# Fitting a minibinder to the surface of CpdA

Exposed strands and loops pose a double chemical problem: a binder must replace the hydrogen bonds their polar groups make with water, while also fitting the nonpolar and charged side chains around them. Here that surface belonged to the 3',5'-cyclic adenosine monophosphate phosphodiesterase CpdA from Carnobacteriaceae, and its partner was a 93-residue minibinder. All structures and outcomes came from computation, not from an assay.

Target sequence: MNIKNKSLLKTAVLAGAAAYLHLQNTWIQKTEYTIPVKNLAPENEGLKIVQLSDIHLPKEKIDLDKLIEMTKEADPDFIFLTGDQIQGDHPFDPSVAEKLFRKLAAIAPTYAITGNHDRHSPMFHIAVDMYKKTGVRFLDDEAVSVLAKGRKPVVIMGLSDKSAAIQKITKDFLKKIRLRKDWQGQTRLLLAHRPEHFLKYHVNPEKSADITFAGHAHGGQIRIPRLGGLYAPGQGRMPQHTEGVYLLPTDPDKKLVVSRGIGGASFPFRINNRPEMVIVTLTNGSVSESL

Starting binder: DLLTLTTRRRGDDTDITVRIGPDVRARLRFRRPKDPNDLTADVTLTLTRRDGSTATVTVDRVYLIRLDPRRRSITFTYEARDGRRNVRVEYGN

In silico complex, binder last:
């Protein structure tokens, strides 16, 4: 191979690597879960939820119009925004946020919670005003009982993000969330930005959600109360795991869904970690066959 | 990328069948601890492969189970004598 051909080959390889990196950061992956819910109302069989987490406006690298189109194509009953819709240390364009939220709310009832970047942002109040303006329901340590078309009511609980100091001393993260007595028996869905407190979300059986939807797990950390030696910030074995479905062995009817998120991760590039739209379909869990 | 869970409950145990792709079936069986304050349970995993063969693994004192569709794996976090450890079982090879 002559010198000119070696130079052309190097250029082609670099162009290919750049294209690969571009696609890894812009090509949204759909991840679909079918999750059984104990005592699911028959009318809620097939209830579909799109989870969009960690968008991090304006740091998203994906095409927001494509994200909206994919969400519409999924035809969800609900849309969950599970925190960090905005980047905490960088201003976002309010008109971009307003368009995004308005279009999502036009697809299906949309519920939002805070993540840590939302809580720290000096523009957070602008984001809250956008939720009000666009019809996105912001849940701030709140729960609602809601009815999707043709369905039975479900309870949607939203946990606001807490500071590190408060997290350290908190035993019951859901203490401030009030549930009405006439909501008993309804499926309960929890939006909680941080997956590491999953066990603590179940300390009060009356507020124990059937499915918890989380993001934030950049670096893959899940903090379990009173853990020593299992992991430490920046050193634990869980930091690489920012996705999947988690089960509690002591209560396997309780599931946690962790999204890899749409926008920025702790590493500035996504490599083998495409932006993720999570789609959850509820089922009564009937076994149609056995092993 | 699809992960379908089904649940079958028998008496005091909970059987969870994890259907993962067309060729592998994973079944998790849980046994509740006697002490209600124990945050762990013993878990038995049975894998049925395409050729009908089965493999069984029991992990004691499990705190958490992760179903990872991208890695095609199940990870058990359990309490060992020297602290907590993970064991990962791959089913997509």
């Amino acid at each position: 191979m002559n010198i000119k051909n070696k130079s052309l080959l190097k250029t082609a390889v670099l162009a290919g690597a750049a294209a690969y990196l571009h696609l890894q950061n812009t090509w949204i992956q759909k991840t679909e879960y079918t999750i059984p819910v104990k005592n699911l109302a028959p009318e809620n069989e097939g209830l579909k939820i799109v989870q969009l987490s960690d968008i991090h406006l304006p740091k998203e690298k994906i095409d927001l119009d494509k994200l909206i189109e994919m969400t519409k194509e999924a035809d969800p009953d609900f849309i969950f925004l599970t925190g960090d819709q905005i980047q905490g240390d960088h201003p976002f364009d309010p008109s971009v946020a307003e368009k995004l939220f308005r279009k999502l709310a036009a697809i299906a009832p949309t519920y939002a919670i805070t993540g840590n970047h939302d809580r720290h942002s000096p523009m957070f109040h602008i984001a809250v005003d956008m939720y009000k303006k666009t019809g996105v329901r912001f849940l701030d340590d709140e729960a609602v009982s809601v009815l999707a078309k043709g369905r039975k009511p479900v309870v949607i609980m939203g946990l606001s993000d807490k500071s590190a100091a408060i997290q350290k001393i908190t035993k019951d993260f859901l203490k401030k969330i009030r549930l009405r007595k006439d909501w008993q028996g309804q499926t309960r869905l929890l939006l909680a930005h941080r997956p590491e407190h999953f066990l603590k979300y179940h300390v009060n059986p009356e507020k124990s959600a059937d499915i918890t939807f989380a993001g934030h797990a950049h670096g893959g950390q899940i903090r379990i109360p009173r853990l020593g030696g299992l992991y430490a910030p920046g050193q634990g074995r869980m930091p690489q795991h920012t996705e999947g479905v988690y089960l509690l062995p002591t209560d396997p009817d309780k599931k946690l869904v962790v999204s890899r998120g749409i926008g920025g991760a702790s590493f500035p590039f996504r490599i083998n970690n495409r932006p993720e739209m999570v789609i959850v379909t509820l089922t009564n869990g009937s076994v149609s066959e056995s092993l | 990328d699809l992960l379908t869970l089904t649940t079958r409950r028998r008496g005091d145990d909970t059987d969870i069948t994890v259907r993962i792709g067309p060729d592998v079936r994973a079944r998790l069986r849980f046994r509740r601890p006697k002490d209600p304050n124990d945050l762990t349970a013993d878990v038995t995993l049975t894998l049925t492969r395409r050729d009908g063969s089965t493999a069984t693994v029991t992990v004691d004192r499990v705190y958490l189970i992760r179903l990872d569709p991208r890695r095609r794996s199940i990870t058990f976090t359990y309490e060992a004598r020297d602290g907590r450890r993970n064991v990962r079982v791959e089913y997509g090879n």

In the starting model, binder strand 1 made backbone hydrogen bonds with target Glu32, Thr34 and Gly285, and strand 6 with target Val245 and Leu247. Each mutant was made from the running best and compared with it. Residues below belong to the binder unless assigned to the target.

## p.Arg25Glu + p.Asp68Pro

Predicted binding after p.Arg25Glu + p.Asp68Pro was far weaker, and no reliable pose emerged. Arg25 had made no steady target contact, while Asp68 lay near the like charge of target Glu243. Removing that repulsion might seem useful, but proline lacks an amide hydrogen and restricts the backbone, so it may have distorted strand 6. The edits were not tested separately, and both were discarded.

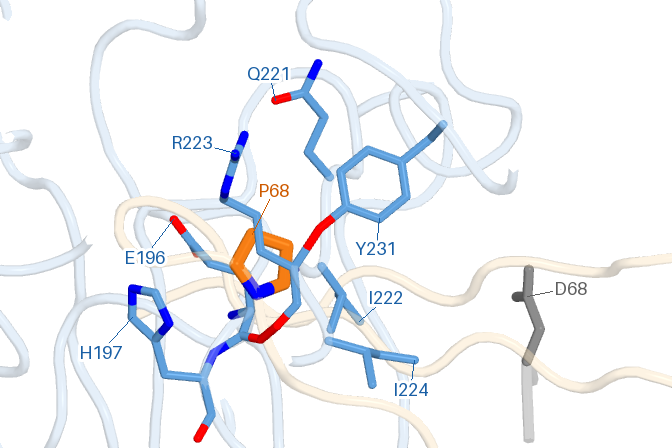
The p.Asp68Pro edit overlaid on the earlier pose, with the old side chain gray, the new one orange, and target residues including Gln221, Ile222 and Arg223 blue. The close-ups each come from a single predicted structure, whose polar contacts are dashed; a bond that most other predictions lack is treated as absent in the text.

## p.Leu64Gly

For predicted binding to the target, p.Leu64Gly was essentially inconsequential. Leu64, in strand 6, had rested against the rings of target Phe198 and Tyr246, whereas glycine only grazed target Pro249. New packing of Leu5 on target Lys255 and Phe30 on target Leu247 may have offset the loss. The leucine was retained.

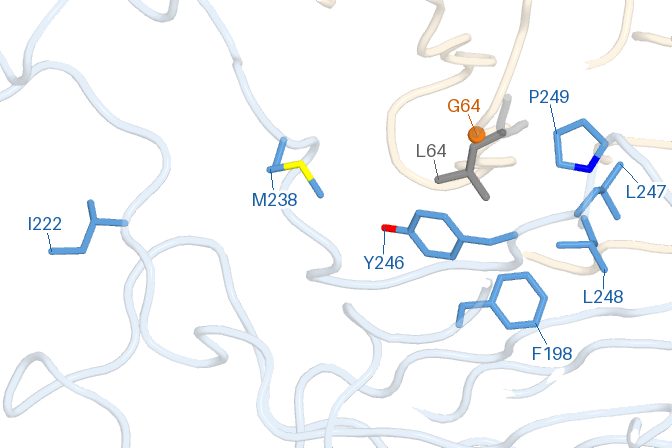
The p.Leu64Gly edit with target Phe198, Tyr246 and Pro249.

## p.Leu5Ile + p.Thr7Val + p.Phe30Pro

Introduced into the binder, p.Leu5Ile + p.Thr7Val + p.Phe30Pro severely compromised the computed affinity. Leu5 and Thr7 had hydrogen-bonded strand 1 to the target backbone and touched target Pro36, while Phe30 covered target Pro249 and Pro252. The mutant could not be placed with confidence. Exchanging an aromatic ring for proline within strand 3 was a plausible cause, though not an isolated one. None of the edits was kept.

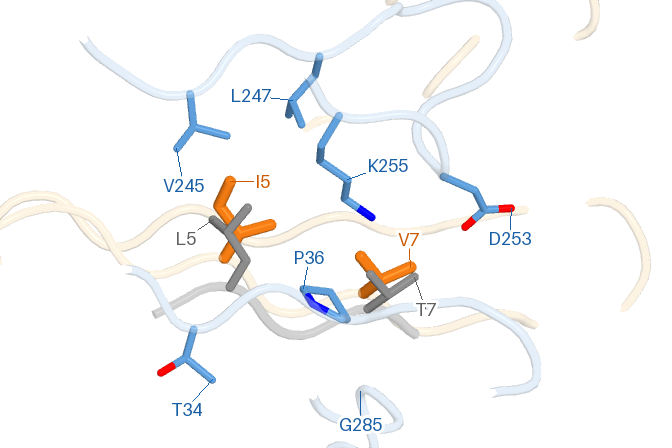
The p.Leu5Ile and p.Thr7Val edits overlaid on the earlier pose, with target Thr34, Pro36 and Gly285.

## p.Thr7Val + p.Thr40Ser

The modelled effect of p.Thr7Val + p.Thr40Ser on binding was unfavorable. Valine resembles threonine in shape but has a methyl in place of the hydroxyl. Val7 lost the backbone hydrogen bond to target Gly285 and only brushed target Pro36, and Leu3 and Ile16 also lost packing. Loop position 40 remained in marginal contact with target Thr250, so the contacts pointed toward a loosened strand 1 without proving it responsible. The starting design remained the running best.

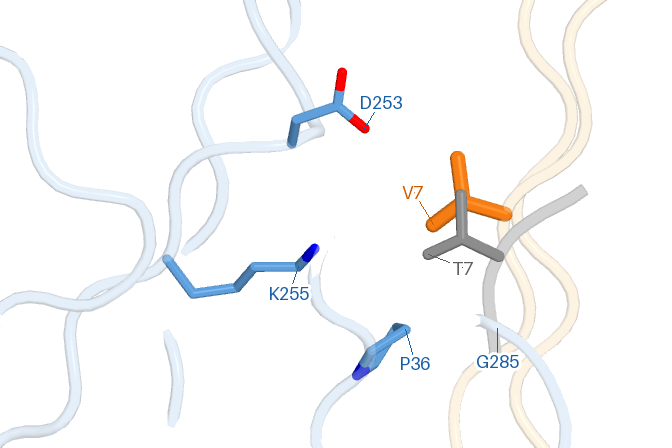
The p.Thr7Val edit with target Pro36, Asp253, Lys255 and Gly285.

## p.Arg29Thr + p.Arg71Trp

The predicted affinity of p.Arg29Thr + p.Arg71Trp, set against the running best, came out ahead. Neither arginine had contacted the target steadily, nor did Thr29 in strand 3. Trp71, in a loop, formed a hydrogen bond to target Glu243, against which Asp68 now packed, although Ile65 lost its packing on target Leu247. An indole NH suits a carboxylate partner, but the gain could not be assigned to tryptophan alone. Both edits were carried forward.

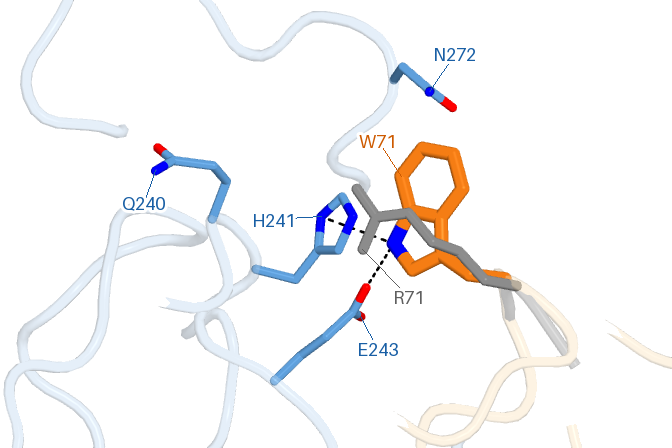
The p.Arg71Trp edit with target Glu243 and Asn272.

## p.Ile20Phe

Against the running best, p.Ile20Phe won on predicted affinity. Neither side chain at this strand 2 position made steady target contact, so direct interactions did not explain the result. Elsewhere, Pro69 gained packing on target Tyr33 and Ala41 lost it on target Thr250. The larger ring may have adjusted the binder's own fold. The edit was kept.

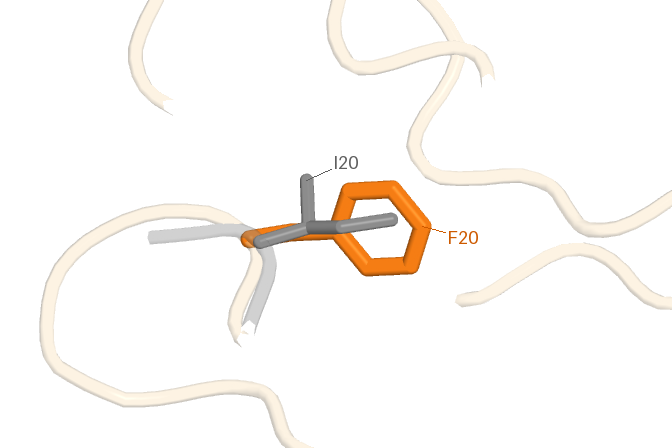
The p.Ile20Phe edit, with no target residue near enough to draw.

## p.Ile65Val

Computed binding after p.Ile65Val was far weaker. Ile65, in strand 6, had shared a backbone hydrogen bond with target Leu247 and leaned on target Pro249. With valine, just one carbon smaller, the pose shifted, position 65 lost steady contact, and Thr7 lost its bond to target Gly285. In this sequence background, the binder's placement seemed sensitive to a small packing change. Isoleucine stayed.

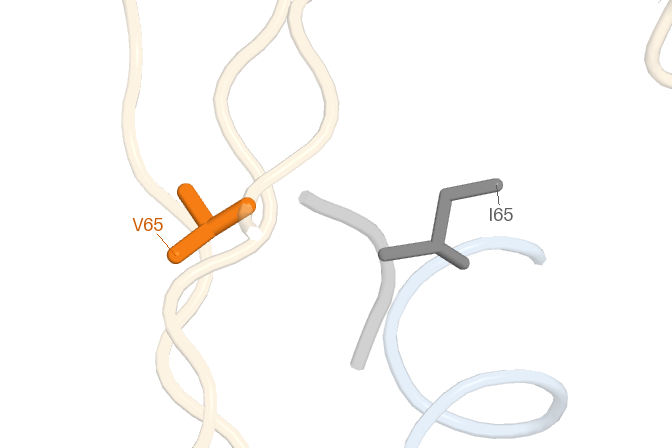
The p.Ile65Val edit, with the old binder overlaid on the new pose and no target residue near enough to draw.

## p.Arg9Leu

For predicted binding to the target, p.Arg9Leu was very harmful, leaving no dependable pose. Arg9, in strand 1, had formed a salt bridge with target Asp253 while lying against target Lys38. Leucine removed the like charge beside that lysine but could not pair with the aspartate, suggesting that arginine's interactions outweighed the repulsion. The edit was dropped.

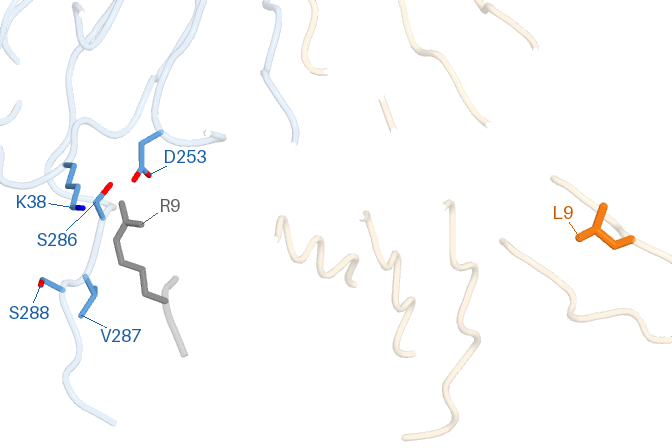
The p.Arg9Leu edit overlaid on the earlier pose, with target Lys38 and Asp253.

## p.Asp1Tyr + p.Thr14Leu + p.Thr77His

Introduced together, p.Asp1Tyr + p.Thr14Leu + p.Thr77His gave a greatly reduced predicted affinity. The terminal Asp1 had hydrogen-bonded to target Gln29, Lys30 and Glu32. Thr14, in strand 2, had packed against target Pro252, and Thr77, in strand 7, had skimmed target Gln240. Every replacement added bulk, but without a trustworthy pose the cause remained unresolved. None was retained.

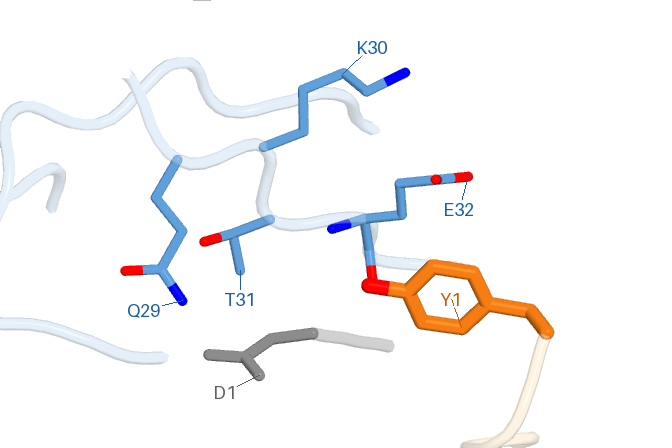
The p.Asp1Tyr edit overlaid on the earlier pose, with target Gln29, Lys30 and Glu32.

## p.Leu28Lys + p.Leu64Tyr

The computed effect of p.Leu28Lys + p.Leu64Tyr on binding was strongly unfavorable, and the pose was uncertain. Leu28, in strand 3, had scarcely reached target Leu247, while Leu64 lay against target His241 and Tyr246. Because glycine had been tolerated at position 64, simply losing that leucine was an unlikely explanation. Tyrosine may have crowded the site, or lysine may have put charge in nonpolar surroundings. Both edits were set aside.

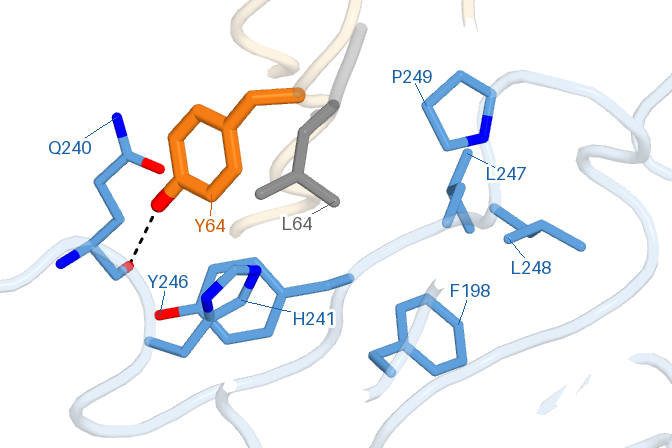
The p.Leu64Tyr edit with target Phe198, His241 and Tyr246.

## p.Phe30Met + p.Arg70Glu + p.Glu90Asp

The modelled affinity of p.Phe30Met + p.Arg70Glu + p.Glu90Asp came out far behind the running best, with no reliable placement. Loop residue Arg70 had formed a salt bridge with target Glu243 and a hydrogen bond to the backbone of target Asn272. Charge reversal could have repelled that glutamate, despite the nearby target Arg223 and Arg260. However, the mutant also removed the Phe30 ring and shortened Glu90, the strand 8 salt-bridge partner of target Arg226, so no single edit could be blamed. All were discarded.

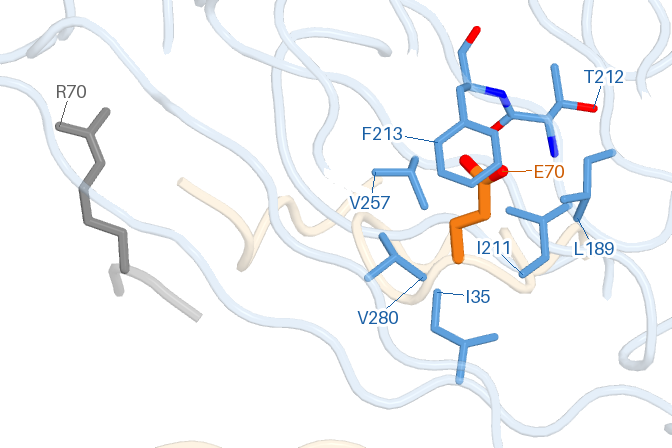
The p.Arg70Glu edit overlaid on the earlier pose, with target Ile35, Phe213 and Val257 among those drawn.

## p.Leu2Pro + p.Ile65Val + p.Val87Glu

Against the running best, p.Leu2Pro + p.Ile65Val + p.Val87Glu won on computed affinity. This time Val65 preserved the backbone hydrogen bond to target Leu247, though not the packing on target Pro249. Near the terminus, Pro2 only grazed target Glu32, where leucine had packed, and Asp1 lost hydrogen bonds. In strand 8, Glu87 lightly touched target Gln240, whereas Val87 had made no steady contact.

Elsewhere, Asp68 gained a salt bridge with target Arg223, Phe30 packed on target Leu247, and Tyr91 on target Arg226. Since p.Ile65Val alone had fared poorly, its effect apparently depended on one or both companions. All three edits were carried forward.

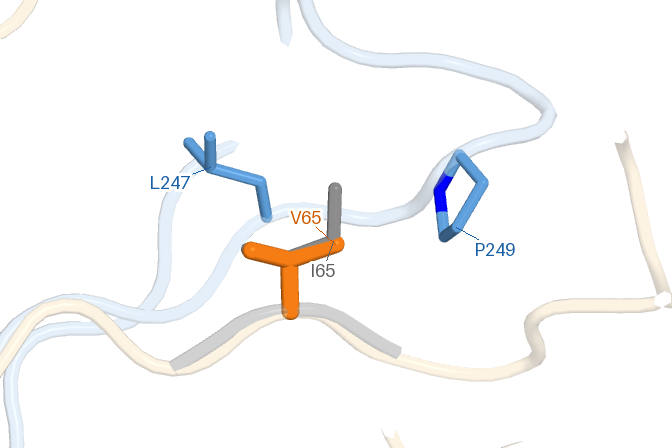
The p.Ile65Val edit with target Leu247 and Pro249.

## p.Ile16Asp + p.Asn93Phe

Predicted binding after p.Ile16Asp + p.Asn93Phe was much weaker. Ile16, in strand 2, had covered target Leu247 and Pro252, which aspartate hardly reached. A carboxylate is costly to dehydrate and probably suited this nonpolar patch poorly. At the terminus, Phe93 lost asparagine's faint contact with target Arg226, and Tyr91 also lost its packing there. Neither edit was kept.

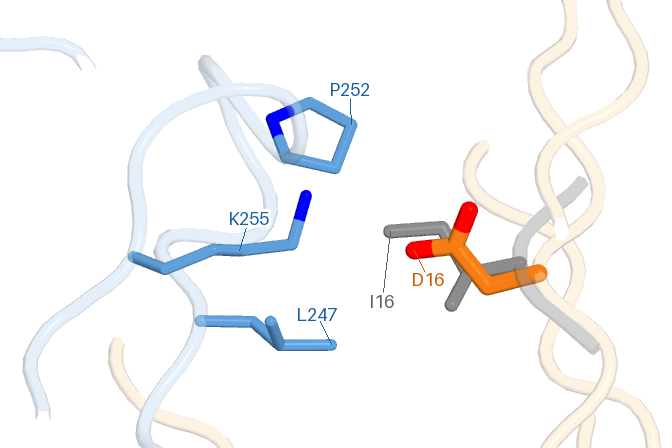
The p.Ile16Asp edit with target Leu247, Pro252 and Lys255.

## p.Phe30Tyr

For modelled binding to the target, p.Phe30Tyr was very harmful. Tyrosine still lay against target Pro249 and Pro252 but lost packing on target Leu247. Thr7 also lost packing on target Pro36, although Leu3 regained it on target Val245. The only chemical difference was a hydroxyl, whose polarity or bulk presumably fitted badly here. Phenylalanine was retained.

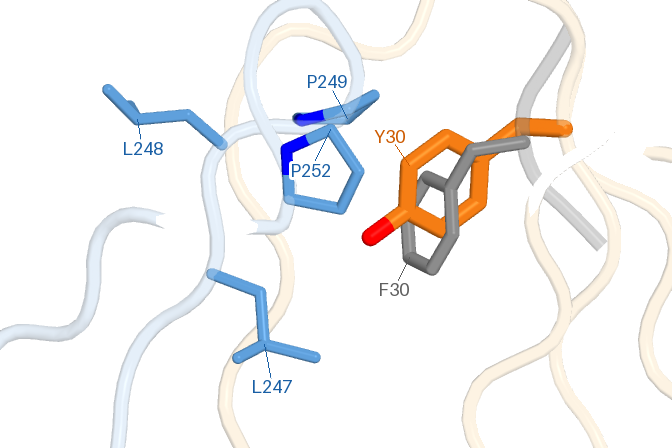
The p.Phe30Tyr edit with target Leu247, Pro249 and Pro252.

## The resulting design and the target's preferences

The overall best carried p.Leu2Pro + p.Ile20Phe + p.Arg29Thr + p.Ile65Val + p.Arg71Trp + p.Val87Glu. Its predicted binding was far better than that of the starting design, and its interface was confidently modelled.

Final binder: DPLTLTTRRRGDDTDITVRFGPDVRARLTFRRPKDPNDLTADVTLTLTRRDGSTATVTVDRVYLVRLDPRWRSITFTYEARDGRRNERVEYGN

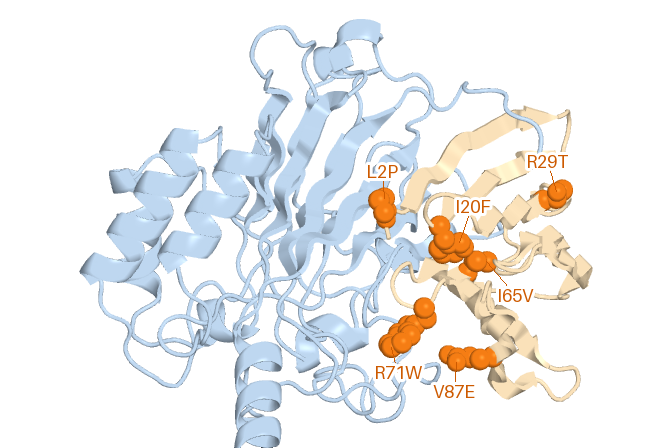
The whole final complex, with the target pale blue, the binder pale orange, and side chains differing from the start as orange spheres.

The predictions favored a binder held by two runs of backbone hydrogen bonds: Leu3, Leu5 and Thr7 along target Glu32, Thr34 and Gly285, and Val65 and Leu67 along target Leu247 and Val245. They favored nonpolar side chains, notably Phe30 and Ile16, over target Leu247, Pro249 and Pro252. Around that patch, complementary charges paired Arg9 with target Asp253, Asp68 with target Arg223, and Arg70 with target Glu243. Phe20 helped without steady target contact, Trp71 was favored together with Thr29, and the Leu64 side chain appeared dispensable in the starting design.

The predictions most clearly disfavored adding a hydroxyl to Phe30, exchanging Arg9 for leucine, and shortening Ile65 on its own. Combined edits argued, less certainly, against proline at strand positions 30 and 68, valine at 7, and acidic side chains at 16 and 70.